Target: thaumatin-like protein 2 from Prunus persica.

Target sequence: ATMSFKNNCPYTVWPASFGNPQLSTTGFELASQASFQLDTPVPWSGRFWARTRCSTDASGKFVCETADCDSGQLMCNGKTGIPPATLAEFTIAAGGGQDFYDVSLVDGFNLPMSVTPQGGTGTCKMGSCAANVNLVCPSELQKIGSDGSVVACLSACVKFGEPQYCCTPPQETKEKCPPTNYSQIFHEQCPDAYSYAFDDNKGLFTCSGGPNYLITFCP

Starting minibinder sequence: MTLEEAIALLMADDGEPLDEVLEIAADDLEDWEVESLSDFDDDSDYVKVQFRDENGSQYFFYVKK

Predicted starting complex, target first:
Amino acid sequence: ATMSFKNNCPYTVWPASFGNPQLSTTGFELASQASFQLDTPVPWSGRFWARTRCSTDASGKFVCETADCDSGQLMCNGKTGIPPATLAEFTIAAGGGQDFYDVSLVDGFNLPMSVTPQGGTGTCKMGSCAANVNLVCPSELQKIGSDGSVVACLSACVKFGEPQYCCTPPQETKEKCPPTNYSQIFHEQCPDAYSYAFDDNKGLFTCSGGPNYLITFCP
Amino acid sequence: MTLEEAIALLMADDGEPLDEVLEIAADDLEDWEVESLSDFDDDSDYVKVQFRDENGSQYFFYVKK
């Protein structure tokens, strides 16, 4: 599939990828209002995110204040982003089968994002978190940047690591792991994104017939 | 094994039961833990497979039953 990226934020972002198979482009710079395209193999399973506030530090390493992949370089080269990070997640089918996609806040939030299929058959609706969740982030979940501002919002799972938030044993089923006060904050801001692990009927989208996808930052 | 190798095992269409393949992968995974395998829809031919890494990041994908 062809993945198109558009940065509608008033700031530069550094998109990144992790997937199977690994893409030849695992990190790039995307200035405000810029666009970029890449192709995935078919089939492909993976995710995209955007790093923010990236620069080269005094030791010559490339580092980011949010969603850094700890590679020391622009390319993440098979490393994942350190939460919190807004994710665009994909399972791309072979042979015009059913694709699955979502915008997910399970790893927290750092910037608004949408995923829009281009073409395809079936429901093919946009998944999104267009709100700036940082504005409503509970103080205990805030990530504070170098300038003192809130630059990202941790999910309760990332912050506390407890089964009720991560939906891990002994709370590994939808019935044992209901939404929490924390996930409801995310859900109220972004009803078309995953707010926690079992948000499938709100956050999971499908499209068939080999569509392409537009990923928009700050939609 | 790596996460990429585990995904390849889970996505192989070789007739092995998915839960048995997942148990083999879970015993041998490096840097990731298996969190769950779940149905998200009663009529779906797909299940969600979910992993977590050392940084707390989750990775999940959909594989045909």

All structures here were modelled, and every effect on binding is a prediction drawn from them rather than a measurement.

The first mutant was G56Y+Y62I, both in the binder's third strand. Gly56 had grazed target Pro83, Asp107 and Val158. Tyr62 had rested against target Thr91, Phe100 and Leu204, hydrogen-bonding to Tyr194 and, through its backbone, to Thr91. The predicted effect was positive, and this became the baseline. Tyr56 met target Gly161, while Ile62 kept Thr91 and Phe100 and left Leu204 to binder Phe60. Added packing may have outweighed the lost Tyr194 bond, though neither mutation was tested alone.

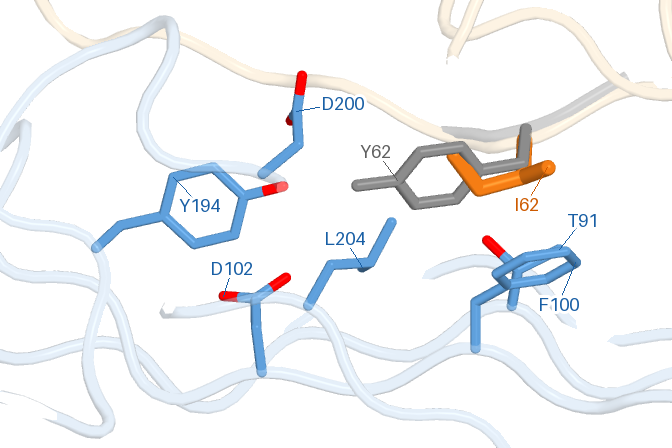
Y62I among target Thr91, Phe100, Tyr194 and Leu204, with the old side chain gray, the new one orange and target residues blue. Only one of the repeated predictions is pictured each time, with dashes for its possible hydrogen bonds; a bond that most other predictions lack is treated as absent in the text.

In S38D+Y59F, loop residue Ser38 had brushed target Phe198, while third-strand Tyr59 had lain against target Phe18, Gly46 and Arg47 and hydrogen-bonded to Ser45 and Gly46. The predicted effect was neutral, so the baseline stood. Asp38 found no steady partner, and Phe59, lacking the hydroxyl, kept only the packing with Gly46 and Arg47. The lost bonds were perhaps dispensable, or offset elsewhere.

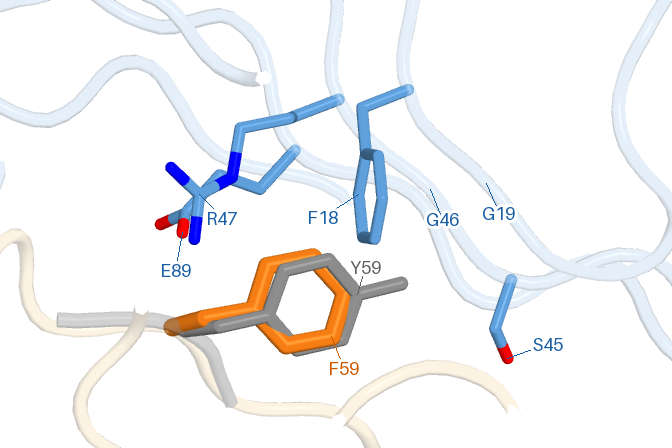
Y59F beside target Phe18, Ser45, Gly46 and Arg47.

E4L+Y59F paired the same hydroxyl removal with a mutation at Glu4, a helix residue that had touched target Phe18. This mutant had a negative predicted effect and was dropped. It could not be placed reliably on the target, so contacts offered no explanation.

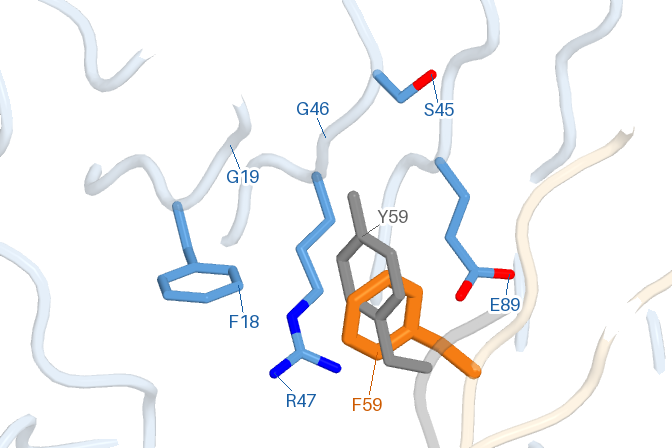
Y59F with target Phe18, Gly19, Ser45, Gly46, Arg47 and Glu89.

M11T+R52T replaced helix residue Met11, which had lain against target Pro43 and Ser45, and second-strand Arg52, which had touched target Thr168. The effect was predicted to be positive, and both mutations entered the baseline. The threonines only skimmed the target, but binder Glu35, Leu37 and Gln58 gained target Pro169, Phe198 and Cys157, respectively. Shortening one or both long side chains may have let other parts settle closer.

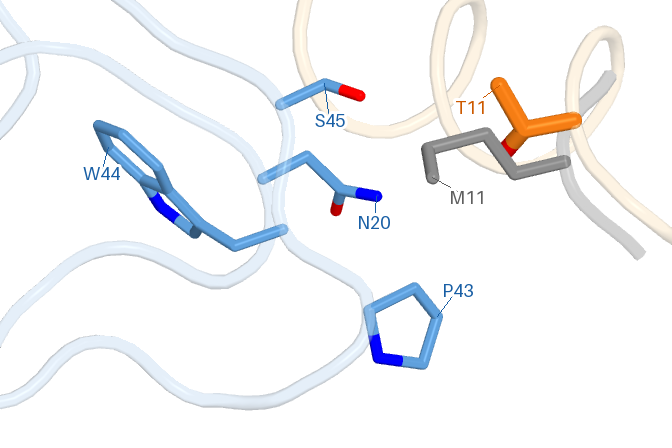
M11T near target Asn20, Pro43, Trp44 and Ser45.

Q50W+T52A altered the second strand, where Gln50 had lightly touched target Cys166, Cys167, Thr168 and Ala197, and Thr52 had grazed Thr168. The predicted effect was negative, and neither was kept. Trp50 leaned on Cys167 and Thr168, Ala52 had no lasting contact, and binder Leu3 and Glu35 lost target Phe18 and Pro169. The bulky indole may have nudged the binder, although the alanine could also have been responsible.

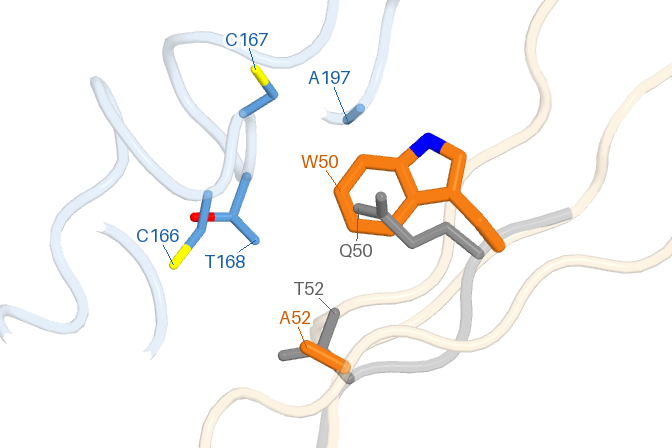
Q50W+T52A facing target Cys166, Cys167, Thr168 and Ala197.

F60Q replaced a third-strand ring that had sat against target Val106 and Ala197. With a neutral predicted effect, it left the baseline unchanged. Gln60 hydrogen-bonded to target Asp102, which plausibly repaid the lost hydrophobic contact.

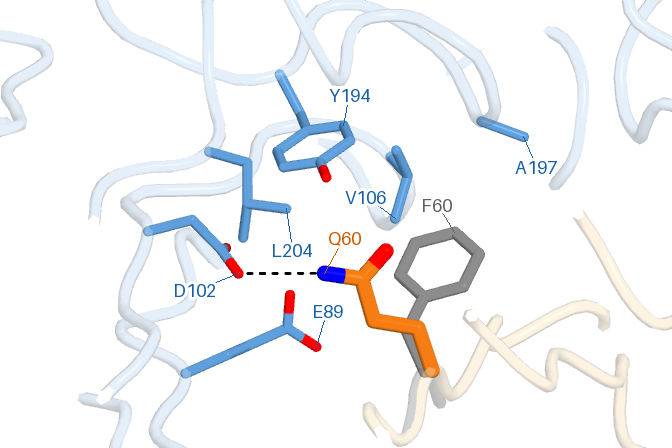
F60Q among target Glu89, Asp102, Val106 and Ala197.

L3W+E4Q changed the helix neighbours Leu3 and Glu4, both of which had contacted target Phe18. The predicted effect came out negative, and the pair was set aside. Both new residues still reached Phe18. Binder Ser36 gained target Glu172, while Leu37 lost target Phe198, an exchange that did not clearly explain the decline.

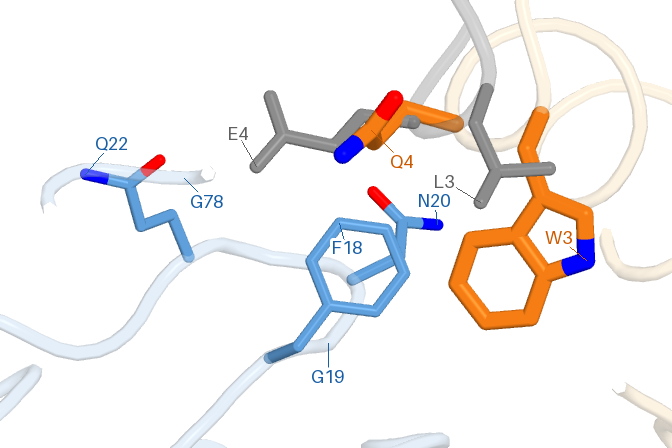
L3W+E4Q near target Phe18, Asn20 and Gln22.

F60K put a positive charge where Phe60 had met target Val106 and Ala197. Its predicted effect was neutral, and phenylalanine stayed. Lys60 formed salt bridges with target Glu89 and Asp102 and lay along Tyr194. Lysine complemented this acidic patch, but the cost of stripping water from the charges may have cancelled the gain.

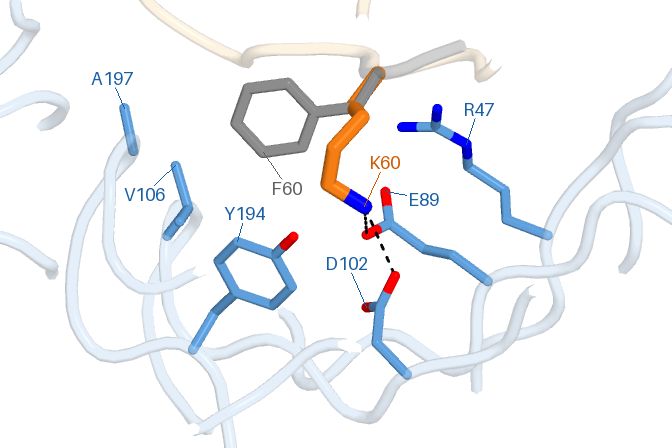
F60K among target Glu89, Asp102, Val106 and Tyr194.

N55L changed a loop asparagine that had made glancing contact with target Pro83 and Val158. The predicted effect was negative, so Asn55 remained. Leu55 settled against Pro83, but binder Ser57 lost that same contact, and Glu4 and Leu37 lost target Phe18 and Phe198. Asparagine adopts turn conformations that leucine tolerates poorly, so the loop may have been strained.

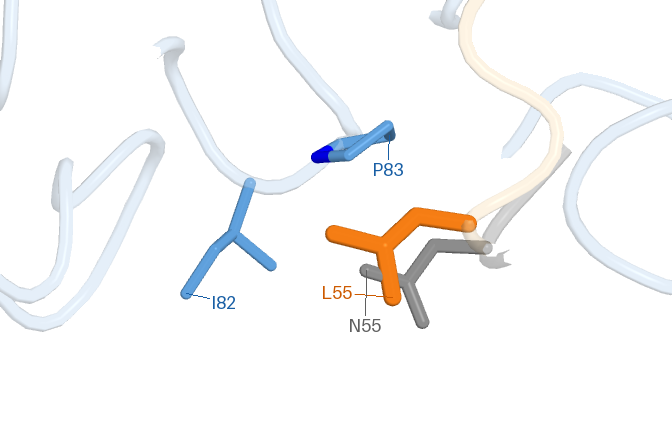
N55L beside target Ile82 and Pro83.

Y46R replaced the second-strand tyrosine that had rested on target Phe100. A strongly negative predicted effect ruled it out. No dependable pose emerged, so the cause could only be inferred: a flexible, charged side chain probably could not stand in for a flat ring against phenylalanine.

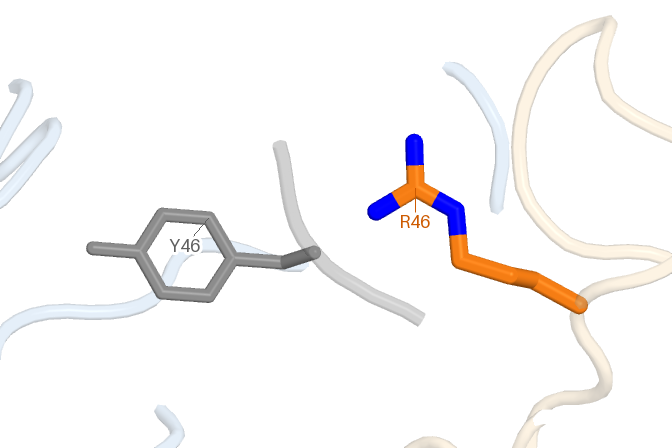
Y46R, with the old binder laid onto the new pose and no target residue near enough to draw.

In K48V+Q58K, second-strand Lys48 had formed a salt bridge with target Asp200 and a hydrogen bond to the Ala197 backbone. Third-strand Gln58 had bonded through its backbone to target Arg47 and Asp107, touched Val106, Cys157 and Cys166, and hydrogen-bonded to the Cys166 backbone. The predicted effect was strongly negative, and the baseline held. The mutant had no trustworthy placement. Valine could not supply the salt bridge and lysine may have fitted the glutamine's niche poorly, but their shares were not separable.

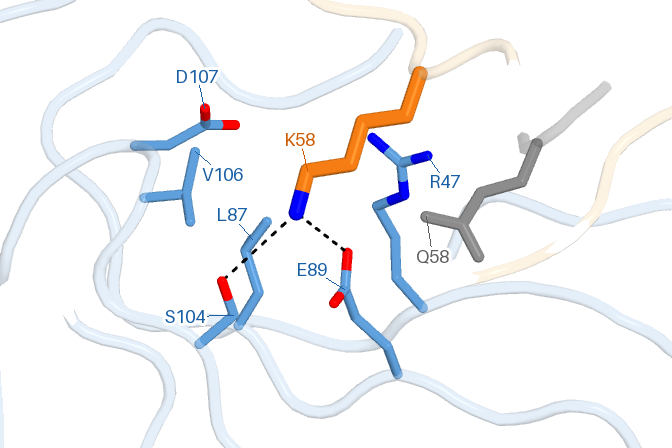
Q58K near target Arg47, Val106 and Asp107, with the old binder laid onto the new pose.

S38D was then tried alone, on a baseline where loop residue Ser38 touched target Thr173. It gave a positive predicted effect and was carried forward. Asp38 itself held no steady contact. Binder Glu33 gained target Pro169 and Glu172 and Ile7 gained target Phe18, while Glu35 and Leu37 lost target Pro169 and Phe198. Any benefit was probably indirect, perhaps through loop shape, and may have depended on context, since S38D+Y59F had been neutral on an earlier baseline.

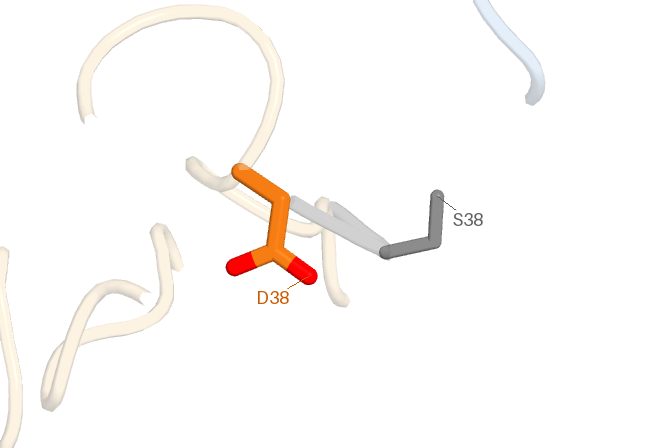
S38D, with the old binder laid onto the new pose and no target residue near enough to draw.

T11Q+Q50R lengthened helix residue Thr11, which had grazed target Asn20 and Ser45, and strand residue Gln50, which had grazed target Ala197 and Phe198. The predicted effect was neutral, and neither was adopted. Gln11 hydrogen-bonded to Asn20 and Ser45, and Arg50 to the backbone of target Cys166 and Cys167. These bonds may merely have replaced bonds to water.

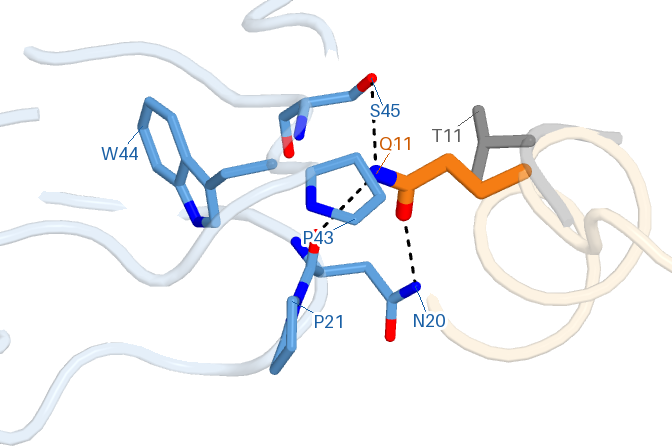
T11Q near target Asn20, Pro43 and Ser45.

Y59F, by itself, removed the hydroxyl from a tyrosine that now lay against target Phe18, Arg47 and Thr80 and hydrogen-bonded to Thr80. The baseline stayed, as the predicted effect was neutral. Phe59 lost Thr80 but held Phe18 and Arg47, suggesting that the hydroxyl added little in this setting.

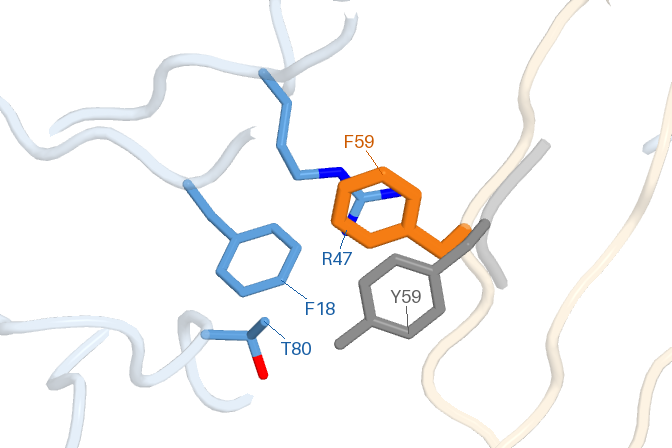
Y59F beside target Phe18, Arg47 and Thr80.

I7M+K48R changed helix residue Ile7, which had touched target Phe18 and Asn20, and Lys48, the partner of target Ala197 and Asp200. The predicted effect proved neutral, and the pair was not kept. The binder shifted, with Met7 also reaching target Gly19 and Ser45, and Arg48 keeping the Ala197 bond without the salt bridge. Broader helix packing may have balanced that loss.

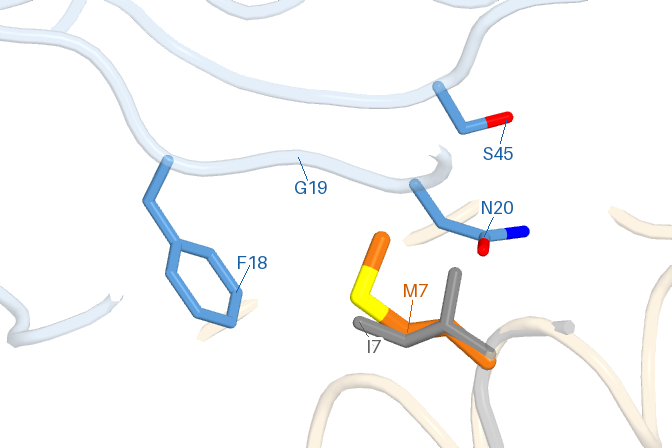
I7M alongside target Phe18, Gly19, Asn20 and Ser45.

Y46V+Q58F replaced Tyr46, which had rested on target Phe100, and Gln58, which had engaged target Arg47, Asp107, Cys157 and Cys166. The predicted effect was strongly negative, and the mutant was discarded. The binder took a different pose, with Val46 on target Leu204 and Phe58 on target Phe18 and Thr80. Losing the ring at 46, the glutamine at 58, or both probably undid the original arrangement.

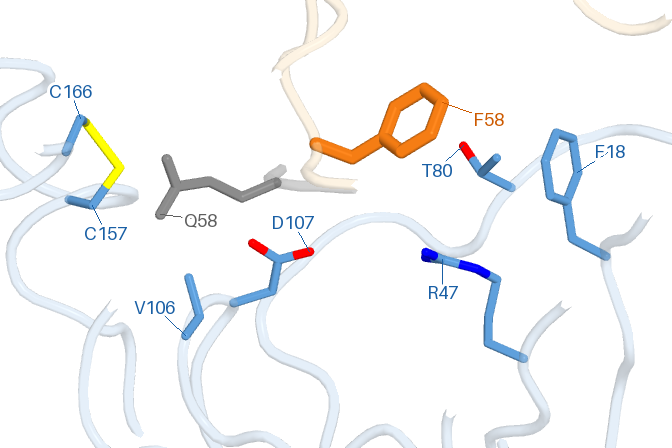
Q58F with target Phe18, Arg47, Thr80, Asp107 and Cys166, the old binder laid onto the new pose.

The best design carried M11T+S38D+R52T+G56Y+Y62I. Relative to the start, the predicted effect was strongly positive, and the interface was modelled with moderate confidence.

Final sequence: MTLEEAIALLTADDGEPLDEVLEIAADDLEDWEVESLDDFDDDSDYVKVQFTDENYSQYFFIVKK

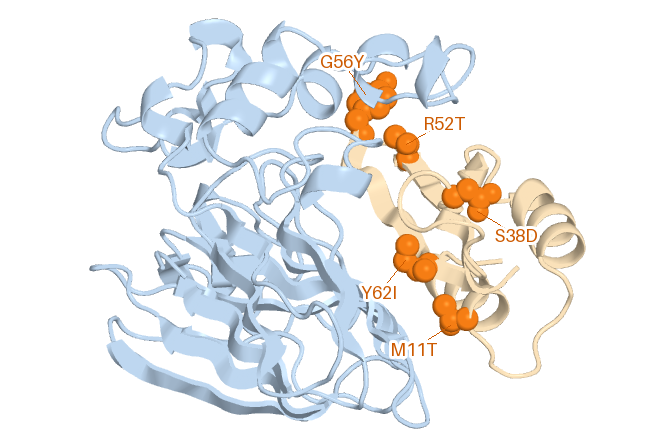
The whole final complex, with the target pale blue, the binder pale orange and side chains that differ from the start as orange spheres.

The predictions favored a binder whose third strand carried much of the interface: Tyr56 against target Cys157, Gly161 and Cys166, Gln58 bonded to target Arg47, Asp107 and Cys166, a ring at 59 against target Phe18 and Arg47, and Ile62 on target Thr91 and Phe100. On the second strand they favored aromatic Tyr46 on target Phe100 and a long basic residue at 48 reaching target Ala197. Binder position 60 accepted phenylalanine, glutamine or lysine, while Leu3, Glu4 and Ile7 covered target Phe18. At the binder's margins, the preference was for Asp38 and for threonines at 11 and 52, introduced together.

The predictions disfavored arginine at 46, leucine at 55, the pairs that put tryptophan at 3 or 50 or leucine at 4, and both pairs that replaced Gln58. Extra hydrogen bonds or salt bridges were not in themselves enough to improve predicted binding.